Side-chain swaps in an antibody against an Oenococcus sicerae ATP-binding cassette domain-containing protein

Target sequence: MVFPMCHVELKNLSFAYSDQFVIKNLSMNLSGGHAYRINGKNGIGKTTLLKIINRDLPLHNGSMDSTISREEHIYLSDQNILDPVLSAYEHLDFLKSVGYVGAGADAEFEKMAKEMAVDQYLQQTSKNLSLGTKRKITFLLLYLQAPKFLILDEFFSGIDDSGMHIISKYLKLFVSSGHLLVFVAHTDPKGFSLDYENIDLGERNRI

Starting antibody Fv: VH: QVQLVQSGAEVRKPGASVKVSCKASGDTETYNYRSWVRQAPGQGLEWMGGIITIFRRRNYAQAFQGRVTITANESTSTAYMELSSLRSEDTAIYYCARFDYNTNGLLYWGAGTLVTVSS VL: DIQMTQSPSTLSASIGDRVTITCRASEGINNSLAWYQQKPGKAPKLLIYKAKSLPSGAPSRFSGSGSGTDFTLTISSLQPDDFATYYCQQLFRPRITFGGGTKLEIK

Folding the sequences together gives this model.
């Protein structure tokens, strides 16, 4: 239990696209060993906030202090990121080739794929896979990179109830290991059983 | 074939920052890994960091932790490297290179961007 | 981080010589090693990948050997175009490291 070691603090954060502020004077604390759901109306700045936390967008004003190294972040959205001409194994081989996944990861990958009922699809190119199958494979590929901070932006769309149950199991292990989860979801996915704290961006972000 | 086009030479004073861009042309690949490698005059190659652009999965050399920021714009196939708190020893040619899955190596290299830090 | 130690740092040789350059990793890297050739004023060029493999178009006089921690680049019969600096590089860990380089000079 290393909760004091994982922390992200936002102090008076502001961000604008051109001259239009999307986030203004926002403060919050995010601690490892916890899961946080960011709530609010569409367009209130949820995705922008997640991209700032992932360091994809700069700060306009304020600061972000984090004990989590940049190498330990993973961001997943609703966008498909699988190469349509590559199989799941070919994606895994790429990640092994650049050192983000261990050379011996195939057994764990195959075990997790069997639990998610996608093990029969690991040799197929991704263009012929259902959205739910693609998302399960994407989750496995990124989970094996052993991140300490997961940022999930509308990621659960298209995953069936049994897949959500297995993903929840792995996210519970992730959080119980002292790691940090932040996510956005418009509806509660069926089969999602993870405990989380709600953060209402509408009350905290004064546009 | 992939070609990497880097932004032009820069002159900066100590303490400033510099941001170098690297655009991949002729490439529609969704999986790519962009590395930044610098070379001071008369010195060897020094890896600074890299990014898997679609995942925004970043890694940095220990020597550059806290001073380097690597970002990407997937829609323009462009990666960026920003180096802050510049010193005279940061005077170097900054190369962008792209990993090639088939060879498992940095197959594609930009022509380099000279950054001069004059005190 | 994995340290990559190249030797020699400078090598003088004549055209036609057989030349050997070595690279040692501070820990096992399997075959995740590349060799690069760099000429003055030019970007590095990938010469060998996966320790032993030549990319398309690379001259057959270049060969790589080794696995684990000890690696060798060999030029079987040195040509005028081969006078350059050579770097080894590991891709076993996400934090890439290069060797210090070997400058190959004409005798």
């Amino acid at each position: 239990m290393v909760f004091p070691m994982c922390h992200v603090e936002l102090k008076n954060l502001s961000f604008a696209y051109s001259d239009q502020f999307v986030i203004k004077n926002l403060s919050m604390n995010l601690s490892g060993g916890h899961a946080y759901r960011i709530n609010g109306k569409n367009g209130i700045g949820k995705t922008t906030l997640l991209k700032i936390i992932n360091r994809d967008l700069p700060l306009h004003n304020g600061s972000m202090d984090s004990t989590i190294s940049r190498e330990e972040h993973i961001y997943l959205s609703d966008q498909n990121i699988l190469d349509p001409v590559l199989s799941a194994y070919e994606h895994l081989d790429f990640l092994k080739s650049v050192g983000y996944v261990g050379a011996g990861a195939d057994a764990e990958f195959e075990k997790m794929a069997k639990e998610m009922a996608v093990d029969q699809y690991l040799q197929q190119t991704s263009k012929n896979l259902s959205l739910g199958t693609k998302r399960k494979i994407t989750f496995l590929l990124l989970y094996l990179q052993a991140p300490k901070f997961l940022i999930l932006d509308e990621f659960f769309s298209g995953i069936d109830d049994s897949g959500m149950h297995i993903i929840s199991k792995y996210l519970k292990l992730f959080v119980s290991s002292g790691h940090l989860l932040v996510f956005v979801a418009h509806t509660d996915p069926k089969g999602f059983s993870l405990d989380y704290e709600n953060i209402d961006l509408g009350e905290r972000n004064r546009i | 074939q992939v070609q990497l086009v880097q932004s032009g030479a820069e002159v900066r004073k100590p303490g400033a920052s510099v941001k170098v861009s690297c655009k991949a042309s002729g490439d529609t690949e969704t999986y790519n890994y962009r590395s930044w490698v610098r070379q001071a005059p008369g010195q060897g190659l020094e890896w600074m960091g890299g990014i898997i652009t679609i995942f925004r999965r970043r890694n940095y050399a220990q020597a550059f932790q806290g001073r380097v920021t690597i970002t990407a714009n997937e829609s323009t196939s462009t990666a960026y490297m920003e180096l802050s708190s510049l010193r005279s020893e940061d005077t170097a040619i900054y190369y962008c290179a792209r990993f090639d899955y088939n060879t498992n190596g940095l197959l594609y290299w930009g022509a380099g961007t000279l950054v001069t830090v004059s005190s | 981080d994995i340290q990559m130690t190249q030797s020699p740092s400078t090598l003088s040789a004549s055209i036609g010589d057989r030349v050997t350059i070595t690279c040692r990793a501070s820990e096992g890297i399997n075959n995740s090693l590349a060799w690069y050739q760099q000429k003055p004023g030019k970007a590095p060029k990938l010469l060998i990948y996966k320790a032993k493999s030549l990319p398309s178009g690379a001259p057959s006089r270049f060969s790589g050997s080794g696995s684990g921690t000890d690696f060798t680049l060999t030029i079987s019969s040195l040509q005028p175009d081969d006078f350059a600096t050579y770097y080894c590089q590991q891709l076993f860990r996400p934090r890439i490291t290069f060797g210090g380089g070997t400058k190959l000079e004409i005798k």

The site combines a hydrophobic patch (Ile81, Phe94, Leu95, Val98, Tyr100, Leu142) with polar neighbours such as Asp56, Arg70, Glu71, Asp83 and Gln145. Target residues have no prefix, while H: and L: mark the antibody's heavy and light chains, each numbered sequentially. All structures and binding outcomes here are predictions from modelled complexes, not measurements. Each variant is compared with its parent, the best design so far.

1. How does recognition respond to H:threonine 30 to arginine and H:asparagine 104 to serine, where the old residues only graze Asp83 and Ser97, respectively? Predicted recognition improves, and this variant becomes the parent. Both new side chains stay peripheral, but neighbouring H:Tyr31 now rests against Asp83. The benefit may be indirect, and neither swap can be credited alone.

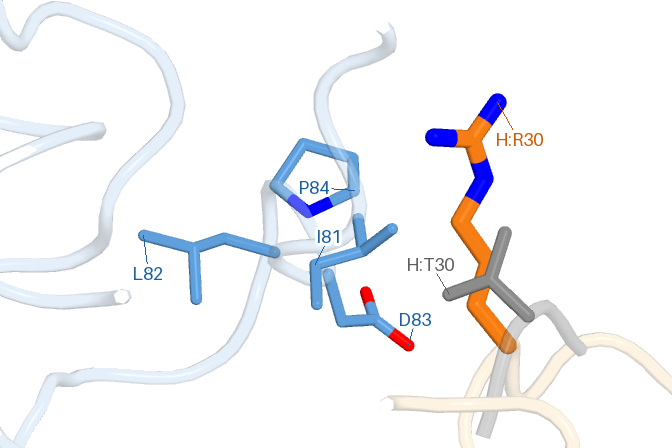
H:threonine 30 to arginine near Leu82, Asp83 and Pro84, with the old side chain gray, the new one orange and target residues blue. In every panel, a dashed line is a polar contact in that particular model; the discussion ignores those that don't recur across predictions.

2. H:Tyr31 contacts Asp83, His91 and Phe94, and L:Pro94 lies against Gly99 and Tyr100. Is binding gained or reduced with H:tyrosine 31 to isoleucine and L:proline 94 to arginine? Gained, by prediction, and both are kept. H:Ile31 holds on to Phe94. L:Arg94 retains Tyr100, forms a salt bridge with Glu72 and hydrogen-bonds to the Gly99 and Gln145 backbones, while L:Leu91 gains Val98. Either the compact hydrophobe or the new polar contacts could be responsible.

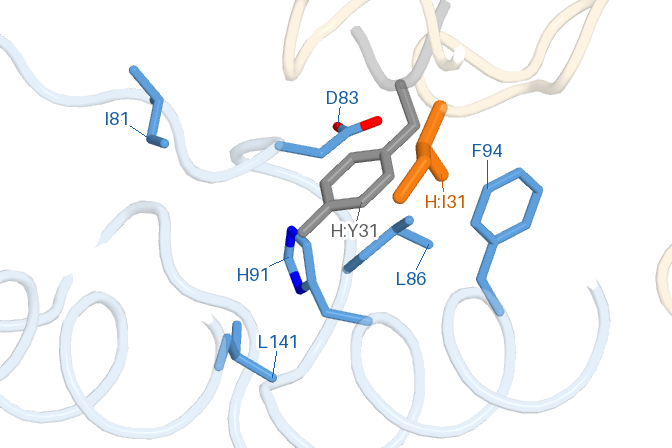
H:tyrosine 31 to isoleucine, with Asp83, His91 and Phe94.

3. Suppose H:arginine 30 to tyrosine and L:arginine 95 to lysine are introduced, where the first arginine brushes Asp83 and Pro84 and the second pairs with Glu71. What happens? Little change is predicted, so the parent stays. H:Tyr30 sits more snugly on both neighbours, and L:Lys95 keeps the salt bridge, suggesting that either positive side chain serves there.

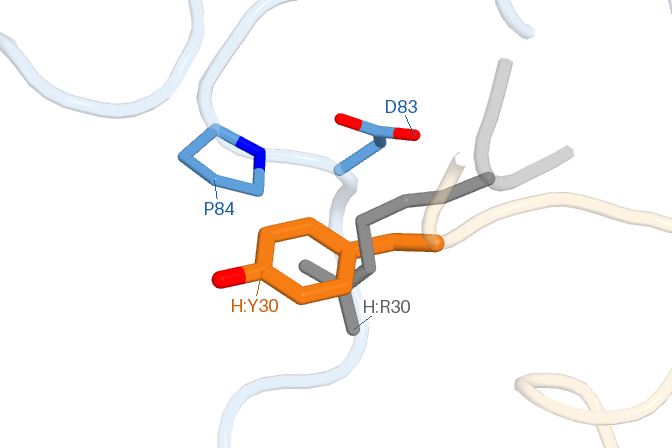
H:arginine 30 to tyrosine, with Asp83 and Pro84.

4. Is binding better after H:phenylalanine 99 to tyrosine, at a ring lying on Ser97 and Val98? Not better; it is predicted to be about the same, and the parent stays. Tyrosine adds hydrogen bonds to Ser97 and contact with Phe94. Those bonds may only repay the cost of taking the hydroxyl out of water.

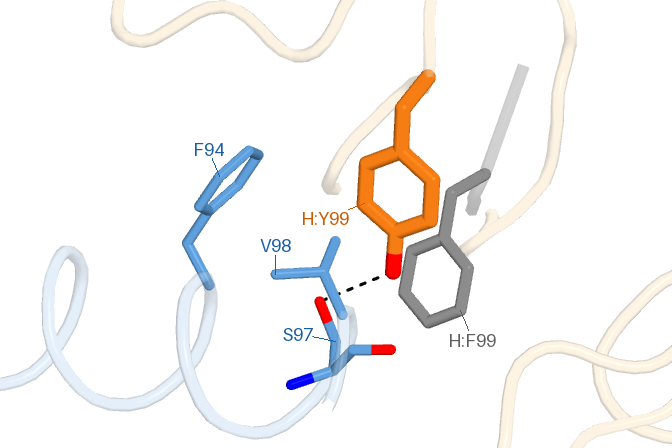
H:phenylalanine 99 to tyrosine, with Phe94, Ser97 and Val98.

5. H:Asn59 lightly touches Glu71 and Tyr100, as L:Arg93 does Gly99. What do H:asparagine 59 to tryptophan and L:arginine 93 to glutamine do to recognition? Predicted recognition suffers greatly, and both are dropped. The tryptophan lies against Val98 and Tyr100, while the glutamine finds no lasting contact. Added bulk or lost positive charge may be to blame, but the contacts do not settle it.

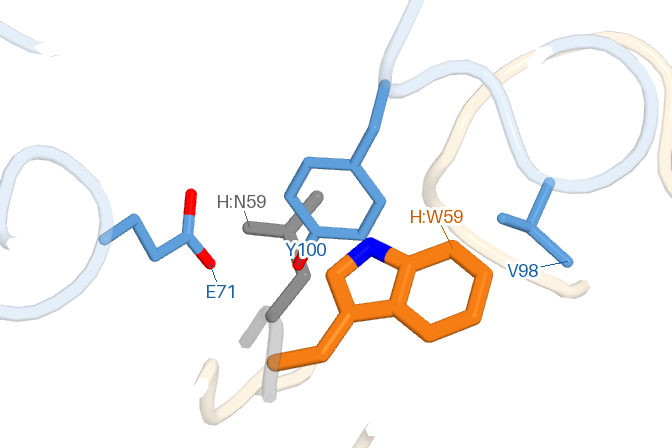
H:asparagine 59 to tryptophan, with Glu71, Val98 and Tyr100.

6. Is binding gained or reduced with L:arginine 94 to lysine, replacing a residue that engages Glu72, Gly99, Tyr100 and Gln145? Neither; predicted binding hardly moves, and arginine stays. Lysine rests on Gly99 and Tyr100 without the salt bridge or hydrogen bonds, so these probably contribute little.

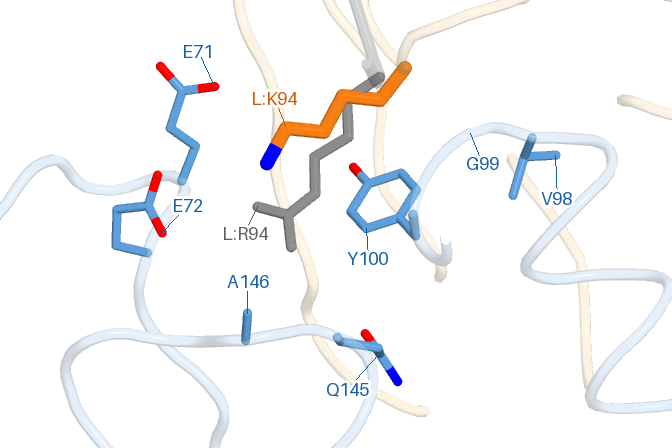
L:arginine 94 to lysine, with Glu72, Gly99, Tyr100 and Gln145.

7. Suppose H:phenylalanine 55 to lysine replaces the ring that sits against Ile81 and Leu95. What happens to binding? It is predicted to weaken sharply, so phenylalanine stays. Lysine instead touches Ile74 and hydrogen-bonds to Gln145, while the H:Tyr60 backbone bond to Glu71 and the L:Arg94 salt bridge disappear. A charged side chain probably cannot replace the ring on this greasy surface.

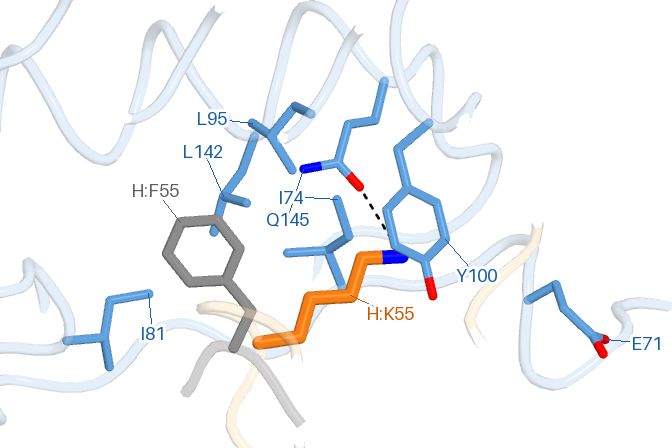
H:phenylalanine 55 to lysine, with Ile74, Ile81, Leu95 and Gln145.

8. H:Arg57 lies along Ile74 and Tyr100 and hydrogen-bonds to Gln145 and the Glu71 backbone, while H:Tyr101 contacts Asp93 and Phe94. Is binding better after H:arginine 57 to tyrosine and H:tyrosine 101 to histidine? No, the prediction is essentially unchanged, and the parent stays. H:Tyr57 preserves the Tyr100 contact and Gln145 bond, and H:His101 keeps Phe94. A new salt bridge from H:Arg30 to Asp83 may help offset the lost contacts.

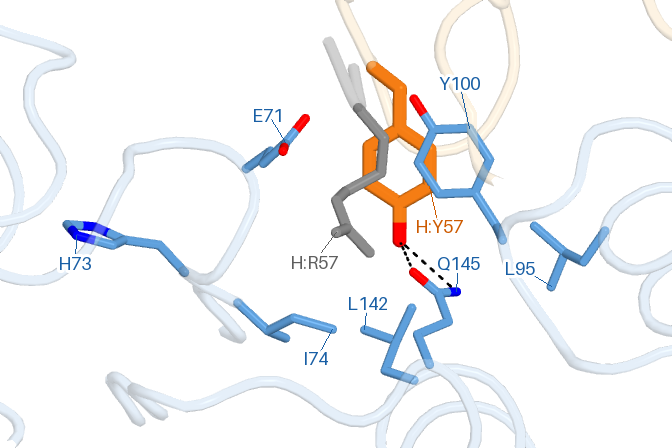
H:arginine 57 to tyrosine, with Glu71, Ile74, Tyr100 and Gln145.

9. L:Phe92 skims Gly99, and L:Arg94 reaches Glu72, Gly99, Tyr100 and Gln145. How do L:phenylalanine 92 to tyrosine and L:arginine 94 to proline affect recognition? Modelled recognition looks essentially the same, and neither is kept. Tyrosine still skims Gly99, and proline resumes its contacts with Gly99 and Tyr100. This hints that H:Ile31 matters more in variant 2, although that swap is not isolated.

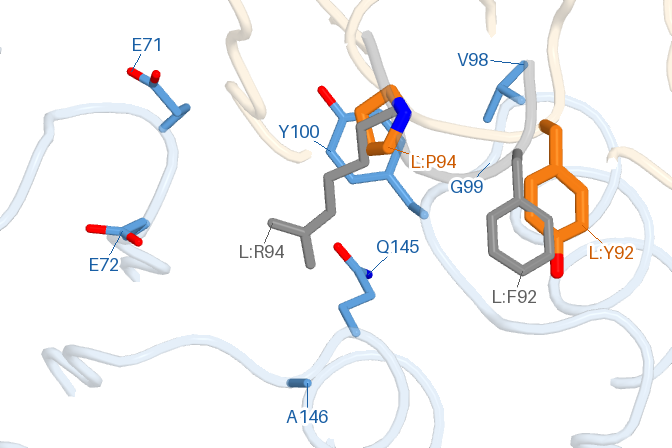
L:arginine 94 to proline and L:phenylalanine 92 to tyrosine, with Glu72, Gly99 and Tyr100.

10. H:Ile52 nestles against Phe94 and Tyr100, and L:Arg94 has the contacts just described. Is binding gained or reduced with H:isoleucine 52 to leucine and L:arginine 94 to methionine? Greatly reduced, by prediction, and both are discarded. Leucine keeps the same partners, but methionine shifts onto Val98. H:Tyr33 and L:Leu91 lose Val98, and H:Phe99 loses Ser97. Either the altered branching or the methionine could be disturbing this packing.

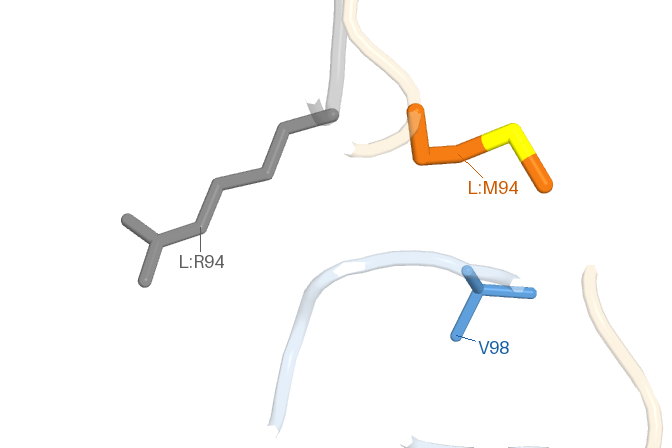
L:arginine 94 to methionine beside Val98, with the old binder laid onto the new pose.

11. Suppose H:isoleucine 52 to tryptophan is made alone, at that contact with Phe94 and Tyr100. What happens? Predicted binding falls steeply, so isoleucine stays. Tryptophan keeps both partners and reaches Leu95, but H:Phe55 loses Leu95, and H:Arg56 approaches the like-charged Lys51. The large ring probably crowds its own loop out of position.

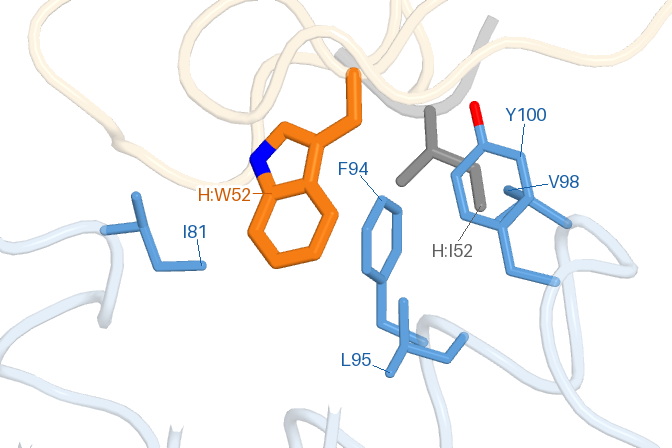
H:isoleucine 52 to tryptophan, with Phe94, Leu95 and Tyr100.

12. H:Tyr33 rests on Val98, and H:Arg57 links Glu71, Ile74, Tyr100 and Gln145. Is binding better after H:tyrosine 33 to phenylalanine and H:arginine 57 to glycine? No, it is predicted to be worse, and the parent stays. Phenylalanine covers Val98 and Tyr100, but glycine offers only a backbone hydrogen bond to Tyr100. Losing the long side chain seems the likelier cause, though the swaps are not separated.

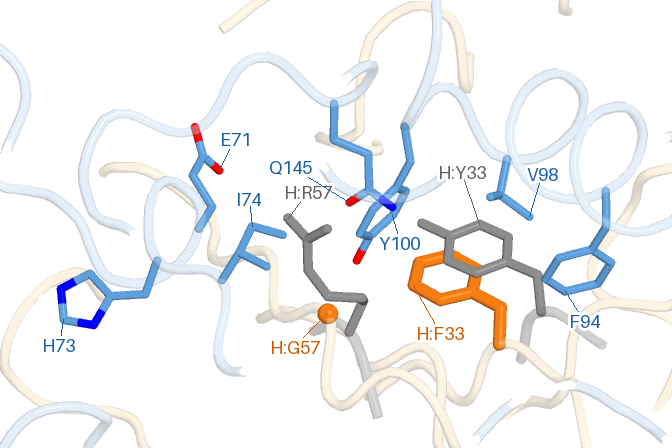
H:arginine 57 to glycine and H:tyrosine 33 to phenylalanine, with Ile74, Val98, Tyr100 and Gln145.

13. What does H:arginine 58 to proline do to recognition, given that the parent's arginine only brushes Glu71 and Tyr100? Predicted recognition improves, and proline is carried forward. It sits against Arg70, while H:Tyr33 and H:Asn59 close in on Tyr100, the latter with a hydrogen bond. The L:Arg94 salt bridge is lost. Proline restricts the backbone and may hold this loop in a shape that suits the site.

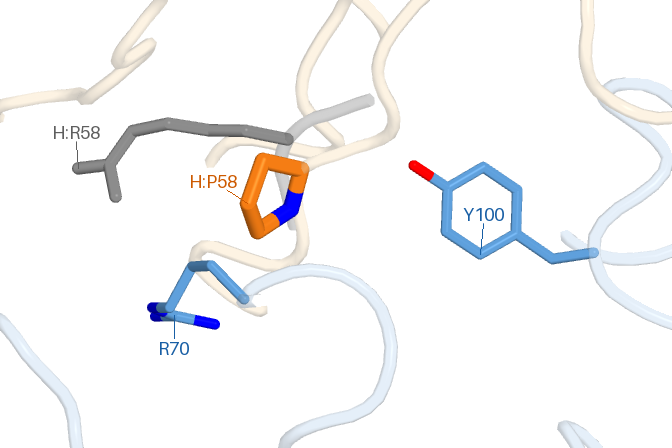
H:arginine 58 to proline, with Arg70 and Tyr100.

14. Is binding gained or reduced with H:asparagine 32 to tyrosine, at a residue that scarcely reaches Phe94? Reduced in the prediction, so asparagine stays. Tyrosine also makes only glancing contact with Phe94, and H:Ile31 gains His91. These contacts do not explain the decline.

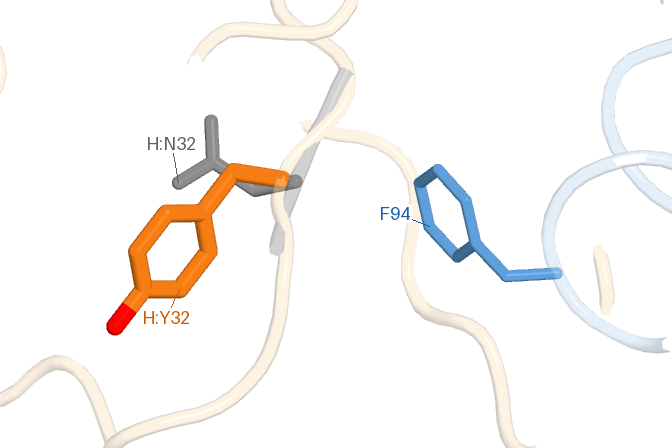
H:asparagine 32 to tyrosine, with Phe94.

15. H:Tyr33 covers Val98 and Tyr100, and H:Phe99 covers Phe94, Ser97 and Val98. Suppose H:tyrosine 33 to alanine and H:phenylalanine 99 to leucine are introduced. What happens? Binding is expected to weaken, and both are dropped. Alanine hardly reaches the target, leucine retains only Val98, and H:Asn59 loses its bond to Tyr100. Together, the smaller side chains probably leave the patch poorly covered.

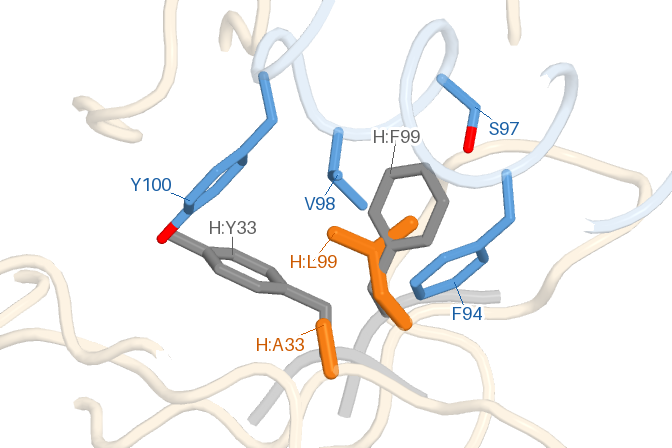
H:phenylalanine 99 to leucine and H:tyrosine 33 to alanine, with Phe94, Ser97, Val98 and Tyr100.

16. Is binding better after L:phenylalanine 92 to tyrosine alone, where the parent's ring has no stable target contact? Not better; predicted binding is much the same, and the parent stays. Tyrosine just grazes Gly99, probably too lightly to matter.

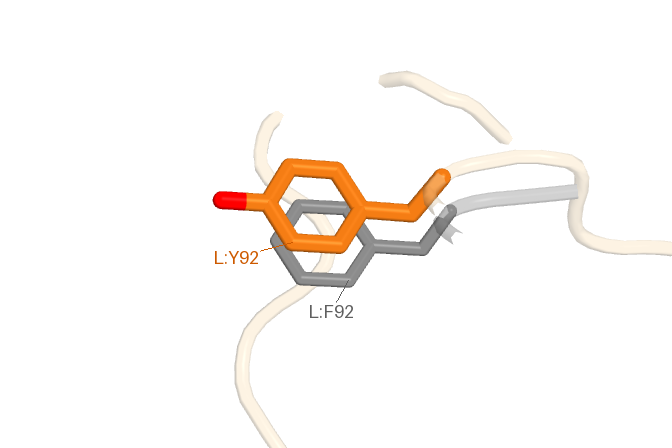
L:phenylalanine 92 to tyrosine, with no target residue near enough to be drawn.

17. How does recognition respond to H:arginine 56 to asparagine, where arginine forms a salt bridge with Asp56? Predicted recognition improves, and the swap is kept. Asparagine hydrogen-bonds to Asp56 and, through its backbone, to Arg70. H:Tyr33 gains Phe94, while H:Arg57 loses its packing against Tyr100. A short, neutral side chain may fit better beside both an acid and the positive Arg70.

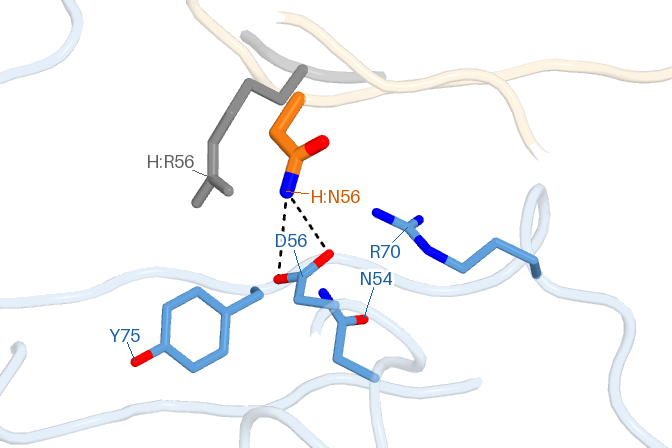
H:arginine 56 to asparagine, with Asn54, Asp56 and Arg70.

Variant 17 is the best design overall, predicted to bind far better than the start, with a confidently modelled interface. It carries H:Arg30, H:Ile31, H:Asn56, H:Pro58, H:Ser104 and L:Arg94.

Final sequence: VH: QVQLVQSGAEVRKPGASVKVSCKASGDTERINYRSWVRQAPGQGLEWMGGIITIFNRPNYAQAFQGRVTITANESTSTAYMELSSLRSEDTAIYYCARFDYNTSGLLYWGAGTLVTVSS VL: DIQMTQSPSTLSASIGDRVTITCRASEGINNSLAWYQQKPGKAPKLLIYKAKSLPSGAPSRFSGSGSGTDFTLTISSLQPDDFATYYCQQLFRRRITFGGGTKLEIK

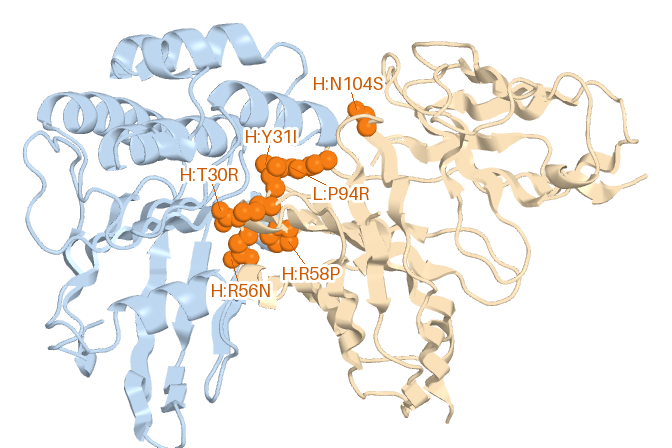
The whole final complex, with the target pale blue, the binder pale orange and side chains that differ from the start as orange spheres.

Against this target, the predictions favor well-fitted hydrophobic cover: H:Phe55 on Ile81, Leu95 and Leu142, a compact H:Ile52 on Phe94, Val98 and Tyr100, and aromatic rings at H:33 and H:99 around Phe94 and Val98. Among the polar neighbours, they favor neutral asparagine at H:56, proline at H:58 and a large side chain at H:57 that can hydrogen-bond to Gln145. Arginine or lysine at L:95 pairs with Glu71, while L:94 tolerates arginine, lysine or proline.

The predictions disfavor lysine at H:55, tryptophan at H:52 and tyrosine at H:32. They also disfavor four pairs whose members cannot be blamed separately: H:Trp59 with L:Gln93, H:Leu52 with L:Met94, H:Phe33 with H:Gly57, and H:Ala33 with H:Leu99. Preserving the hydrophobic fit appears to count for more than adding a salt bridge or hydrogen bond.